# Minibinder variants against a Mucorales protein

The target is a ribosomal protein/NADH dehydrogenase domain-containing protein from Mucorales.

Target sequence, possibly a single domain: MSLRAAQSTREILKHLSSGPGAARLPSNVSKIALTFASKGKNESAGARHFLQENLPRIRYNNPHIEYEVYKTLDASTKPTIAVHFSNGSSKVIEIPRVHSNVIVDQVFAATPN

Starting binder sequence: QKILNDREFLAHQILGETAIFMGDEERGKELARDLTFAYLQNPGFNFSPEVLAAIEKYKKEFQ

Every structure and binding outcome here comes from computation, and none from measurement.

## The end of helix 1 and a site on helix 3

The first variant, F21E, is predicted to bind more strongly than the starting design. Binder Phe21 lies against target Leu51 and Val69, and Glu21 keeps those contacts while adding a salt bridge to target Arg59. The gain probably comes from pairing with this positive charge while the glutamate's methylene groups still cover the hydrophobic patch. This variant becomes the parent sequence, on which further replacements are made.

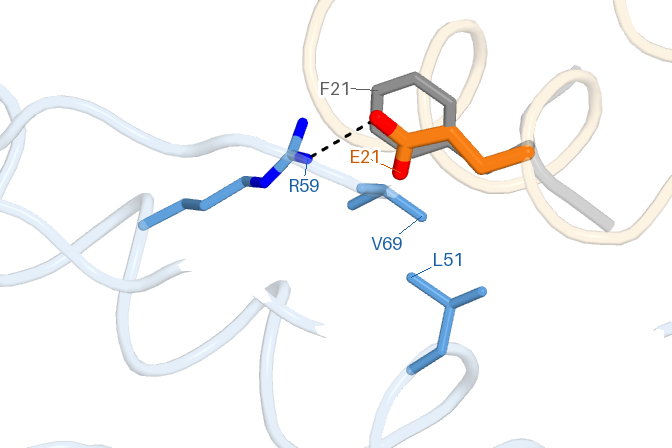
F21E beside target Leu51, Arg59 and Val69, with the old side chain in gray, the new one in orange and target residues in blue. These views use one predicted model apiece and draw its polar contacts as dashes; only those that persist from model to model count as bonds in the text.

Modeling suggests that, with M22S, the binder retains about the same affinity. Binder Met22 rests against target Leu51 and Gln52, which the short serine only grazes, and binder Glu21 gains a backbone hydrogen bond to target Lys71. Either the methionine contributes little or the new bond offsets the lost packing. The parent sequence keeps Met22.

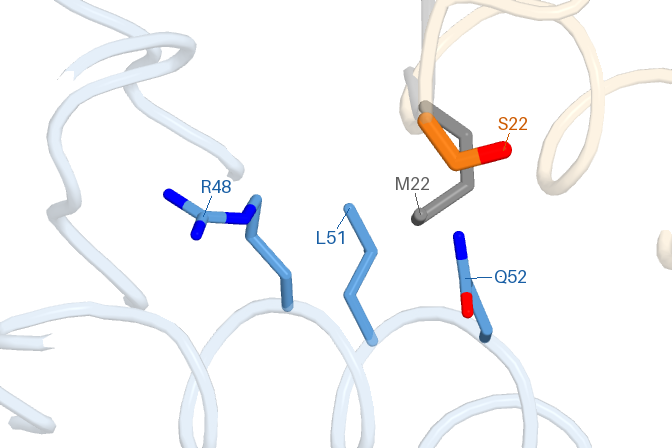
M22S with target Arg48, Leu51 and Gln52.

Variant E50K behaves in the prediction much like the parent sequence. Binder position 50, on helix 3, makes no lasting contact with the target as either glutamate or lysine, which may be why reversing its charge matters so little. The replacement is not carried forward.

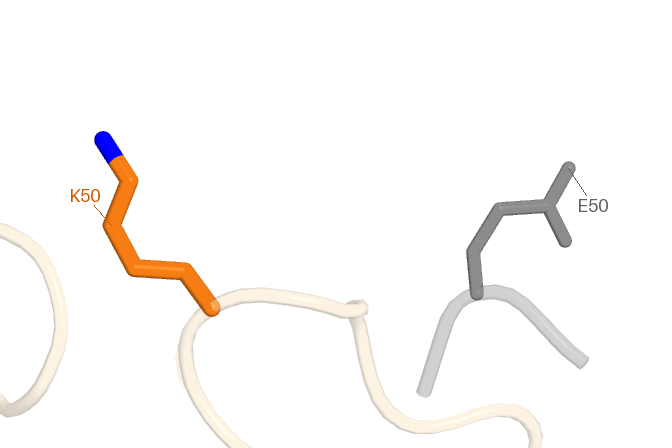
E50K, with the old binder laid onto the new pose and no target residue close enough to draw.

## Along the face of helix 1

Against the parent sequence, L15I+M22F likely loses on predicted binding. Binder Leu15 contacts target Leu3 and Ile12, whereas Ile15 reaches only Ile12. Binder Phe22 keeps the contact with target Gln52 but trades Leu51 for Arg48. Binder Glu21 also leaves target Leu51, though it gains the backbone hydrogen bond to Lys71. Poorer coverage of the target's leucines could explain the loss, but neither replacement can be blamed alone. Both are dropped.

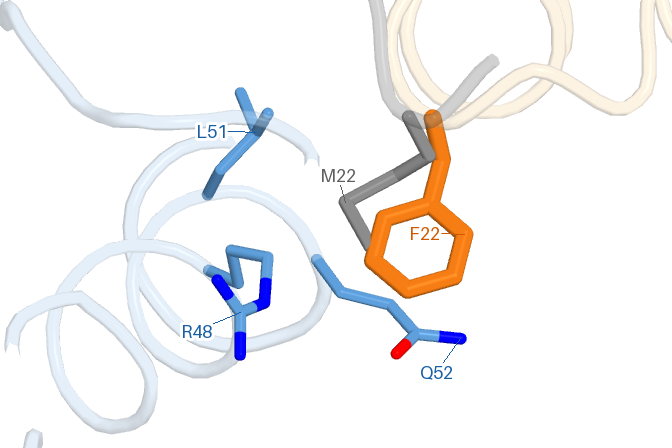
M22F with target Arg48, Leu51 and Gln52.

Evaluation of A11L+E21W predicts weaker binding than the parent sequence. Binder Ala11 sits against target Tyr60, while the larger Leu11 meets Thr9, Ile12 and Leu13 instead. Binder Trp21 contacts target Leu51, Arg59 and Val69 and makes a backbone hydrogen bond to Lys71, but cannot form the salt bridge.

Elsewhere, binder Glu17 gains packing against target Arg59, binder Arg7 loses its packing and backbone hydrogen bond with target Tyr60, and binder His12 loses its hydrogen bond to target Thr9. Crowding at position 11 and the missing charge at 21 are both plausible causes. Neither replacement is kept.

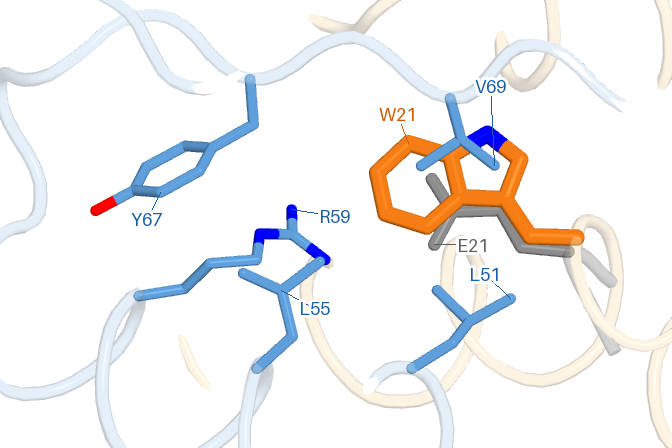
E21W among target Leu51, Leu55, Arg59, Tyr67 and Val69.

With R7M+E21P, modeling suggests a large loss of affinity. In the parent sequence, Arg7 lies against target Tyr60 and hydrogen-bonds to it, while binder Glu21 engages target Leu51, Val69 and Arg59. The variant cannot be placed reliably on the target, so any explanation rests on chemistry. Methionine lacks arginine's side-chain hydrogen-bond donors, and proline removes a charge and tends to disrupt helices. The pair is discarded.

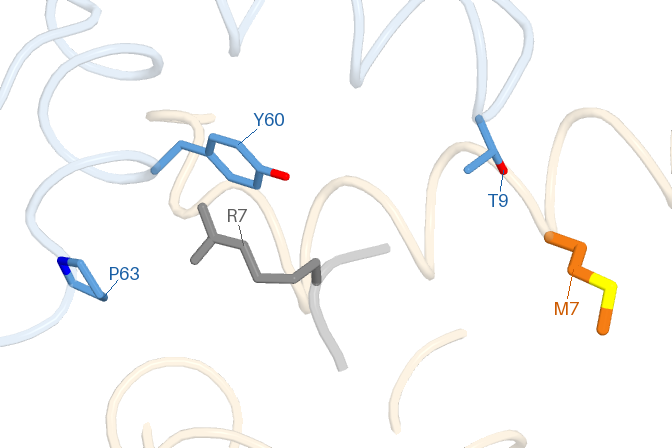
R7M, with the variant laid onto the earlier design's pose, near target Thr9, Tyr60 and Pro63.

Variant E8L behaves as a compromised binder in the prediction. Binder Glu8 lies against target Thr9, but the leucine variant has no dependable bound arrangement to compare. A polar side chain may suit the neighborhood of the threonine hydroxyl better than a hydrocarbon does. Glu8 stays.

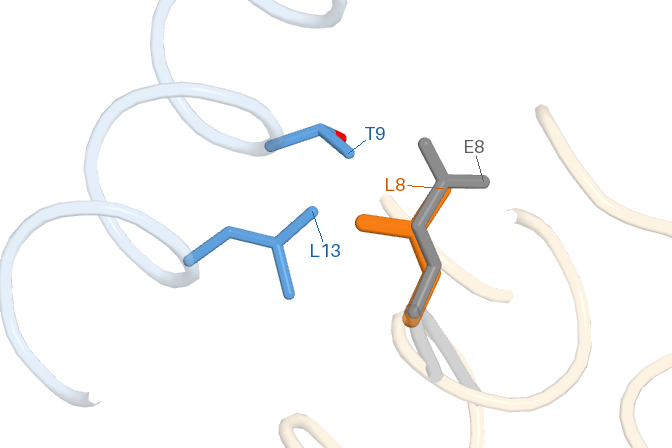
E8L near target Thr9 and Leu13.

K2R+I14V is expected to lose to the parent sequence on binding. Binder position 2, in a loop, only brushes target Thr9 with either side chain. Binder Val14 keeps the contacts of Ile14 with target Pro56, Arg59 and Tyr60 and adds Leu16, while binder Glu21 gains the backbone hydrogen bond to target Lys71. These contacts do not explain the loss. The smaller valine may fill the site less well, but its effect is not isolated. Both replacements are dropped.

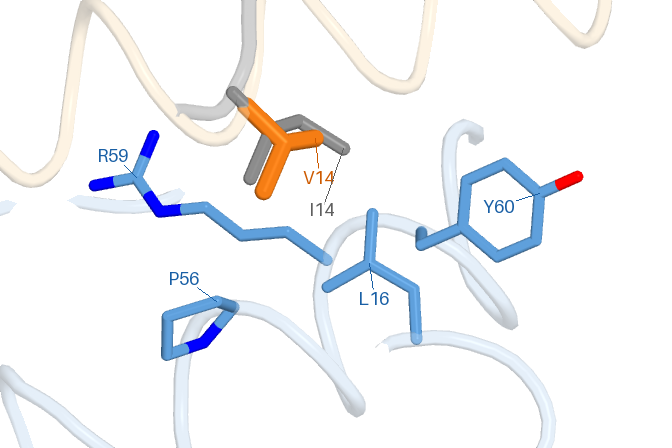
I14V with target Leu16, Pro56, Arg59 and Tyr60.

## The binder's body and the target's N-terminal region

On evaluation, F9I+F47Y is predicted to bind more strongly than the parent sequence. Neither binder position 9, on helix 1, nor 47, in a loop, contacts the target consistently before or after. However, Arg27 on binder helix 2 gains hydrogen bonds to the backbone of target Leu3 and Arg4. The pair may act indirectly by adjusting how that helix sits. Both replacements enter the parent sequence.

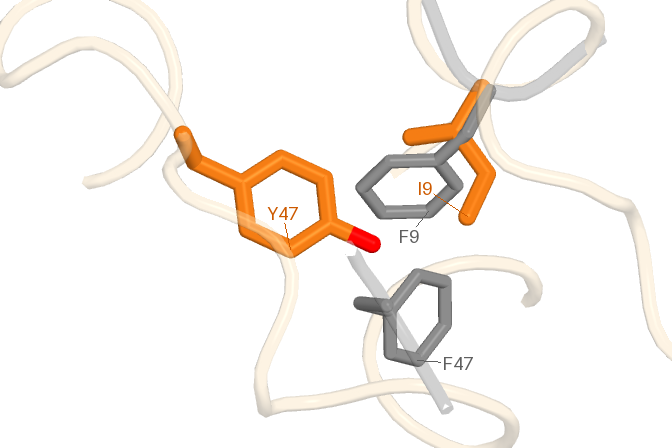
F9I+F47Y, with no target residue close enough to draw.

Modeling suggests that R27G costs the binder affinity. Binder Arg27 hydrogen-bonds to the backbone of target Leu3, Arg4 and Ala6 and lies along Arg4. Glycine keeps none of this, and binder Thr18 also loses contact with target Gln52. Arginine's reach and hydrogen-bond donors probably suit this stretch of backbone, and glycine may also loosen helix 2. Arg27 is retained.

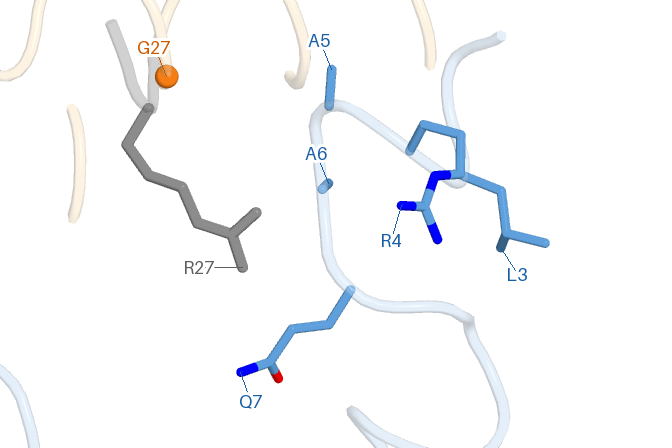
R27G beside target Leu3, Arg4, Ala5, Ala6 and Gln7.

Variant A11G is computed to be roughly equivalent to the parent sequence as a binder. The methyl of binder Ala11 meets target Tyr60, whereas Gly11 has only glancing contact with target Ile12, Leu13, Leu16 and Tyr60. The methyl therefore seems to add little. With no gain from removing it, Ala11 stays.

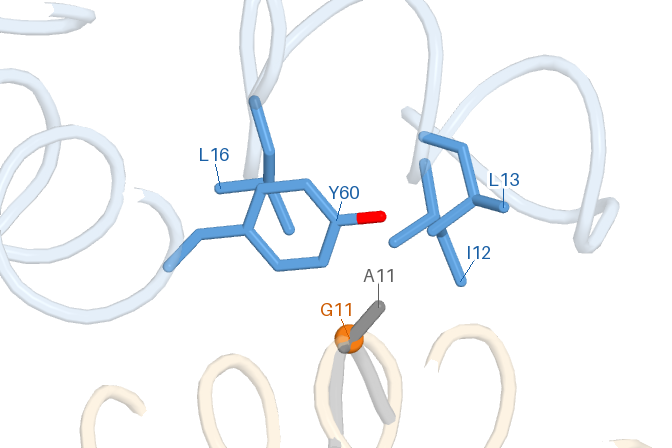
A11G with target Ile12, Leu13, Leu16 and Tyr60.

Against the parent sequence, A54L likely wins on predicted binding, and by a wide margin. Binder position 54, on helix 3, has no persistent target contact with either residue. The only contact gained is a hydrogen bond from binder Arg7 to target Tyr60, which hardly explains so large an effect. Leucine might fill out the binder's own hydrophobic packing and steady the fold. A54L is carried forward.

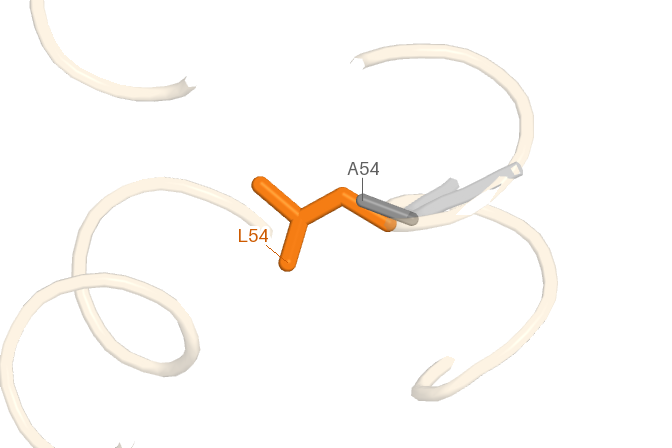
A54L, with no target residue near enough to show.

Evaluation of E8I predicts much weaker binding than the parent sequence. Binder Ile8 still contacts target Thr9, as Glu8 does. However, binder Leu15 loses target Leu3 and Leu16, and binder Arg27 loses its hydrogen bond to the target's Leu3 backbone. Together with E8L, this suggests that an aliphatic residue here disturbs how the target's N-terminal region is held. The variant is set aside.

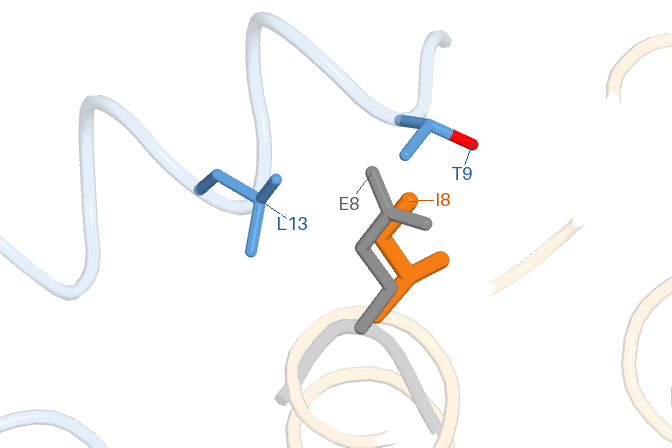
E8I near target Thr9 and Leu13.

With N42K, modeling suggests that affinity is about unchanged. This binder loop position forms no stable target contact as asparagine or lysine. Binder Glu8 gains contact with target Leu13, while binder Arg7 loses a hydrogen bond to target Tyr60 and binder His12 parts from target Ile12. These shifts appear to be minor or to cancel, and the parent sequence keeps Asn42.

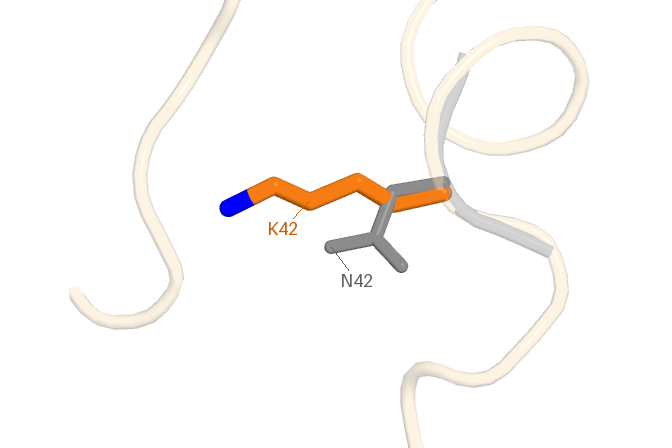
N42K, with no target residue close enough to draw.

Variant D34V+T36Y behaves as an improved binder in the prediction. Both positions lie on binder helix 2, and neither engages the target steadily before or after. Binder Glu26, on the same helix, gains a salt bridge to target Arg4, while binder Leu15 loses contact with target Leu16. The pair may position helix 2 better for charge pairing, though their shares cannot be separated. Both join the parent sequence.

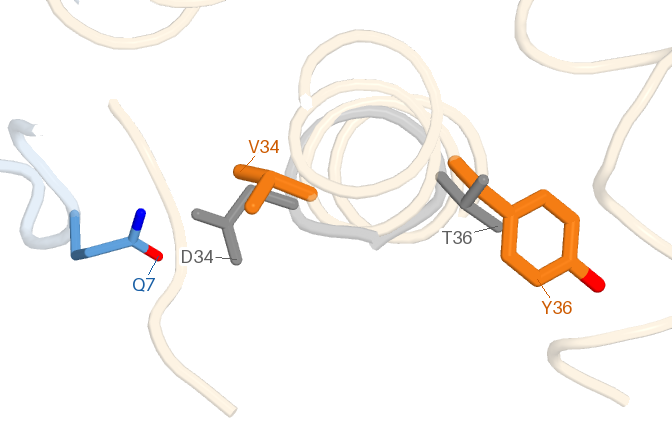
D34V+T36Y with target Gln7.

## The middle of helix 1

Against the parent sequence, H12S likely loses on modeled binding. The ring of binder His12 rests against target Thr9 and Ile12, while serine only skims Thr9. Binder Glu30 also loses its hydrogen bond to target Gln7. New contacts from binder Leu4, Ala11 and Leu15 to target Thr9, Leu13 and Pro56, respectively, apparently do not compensate. Serine is probably too short for this site, and His12 stays.

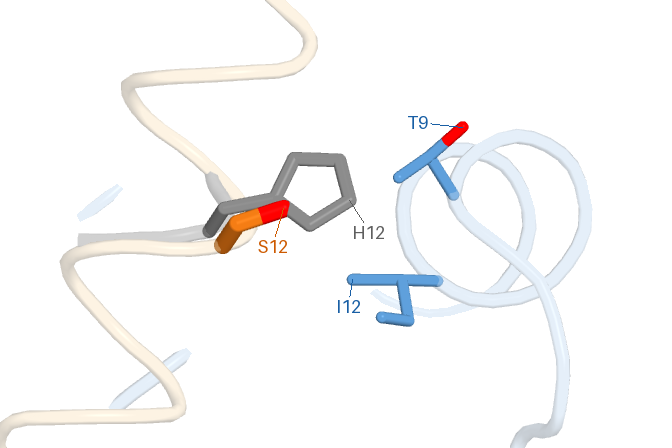
H12S with target Thr9 and Ile12.

On evaluation, A11W+T18Q is predicted to bind far more weakly than the parent sequence. Binder Ala11 normally meets target Tyr60, and binder Thr18 meets target Gln52 and Pro56, but the variant's placement is too uncertain to assign contacts. Tryptophan may overfill position 11, which would fit the tolerance of glycine and the loss in the Leu11 variant. Both larger residues come with a second replacement, however, so this remains an inference. Neither A11W nor T18Q is kept.

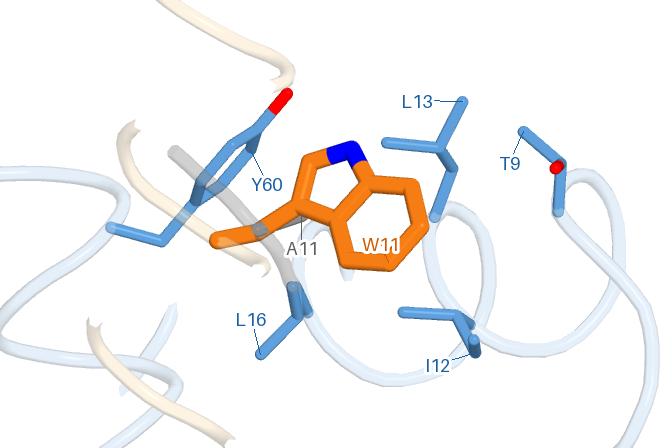
A11W among target Thr9, Ile12, Leu13, Leu16 and Tyr60.

## The whole interface

The best-ranked design is F9I+F21E+D34V+T36Y+F47Y+A54L. It is predicted to bind far more strongly than the starting design, and its interface is modeled with confidence.

Final binder sequence: QKILNDREILAHQILGETAIEMGDEERGKELARVLYFAYLQNPGFNYSPEVLALIEKYKKEFQ

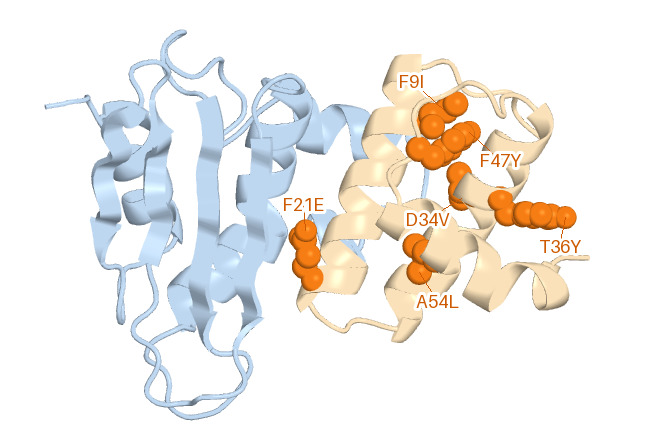
The whole final complex, with the target in pale blue, the binder in pale orange and side chains that differ from the start as orange spheres.

The predictions favor a binder whose first helix combines a largely hydrophobic center with polar ends. In the center, binder Leu10, Ala11 and Ile14 gather around target Tyr60, binder His12 and Leu15 cover target Ile12, and binder Thr18 meets target Gln52 and Pro56. At one end, binder Arg7 hydrogen-bonds to the backbone of target Tyr60, and binder Glu8 lies against target Thr9. At the other, binder Glu17 and Glu21 pair with target Arg59. Single replacements favor glutamate at binder positions 8 and 21 and histidine over serine at 12, while position 11 tolerates glycine and 22 tolerates serine.

A second, polar patch holds the target's N-terminal region. Here the predictions favor binder Arg27 as a long hydrogen-bond donor to the target backbone. Around it, binder Asp24 and Glu26 form salt bridges with target Arg4, and binder Glu30 hydrogen-bonds to target Gln7. Binder residues without direct contacts also matter: Leu54, Ile9 with Tyr47, and Val34 with Tyr36 are all favored, perhaps because they support the fold.

The predictions disfavor leucine or isoleucine at binder position 8 and removal of the side chain at 27. Less certainly, because the evidence comes from paired replacements, they also argue against bulk at 11, methionine at 7, valine at 14, isoleucine at 15, and tryptophan or proline in place of the charge at 21.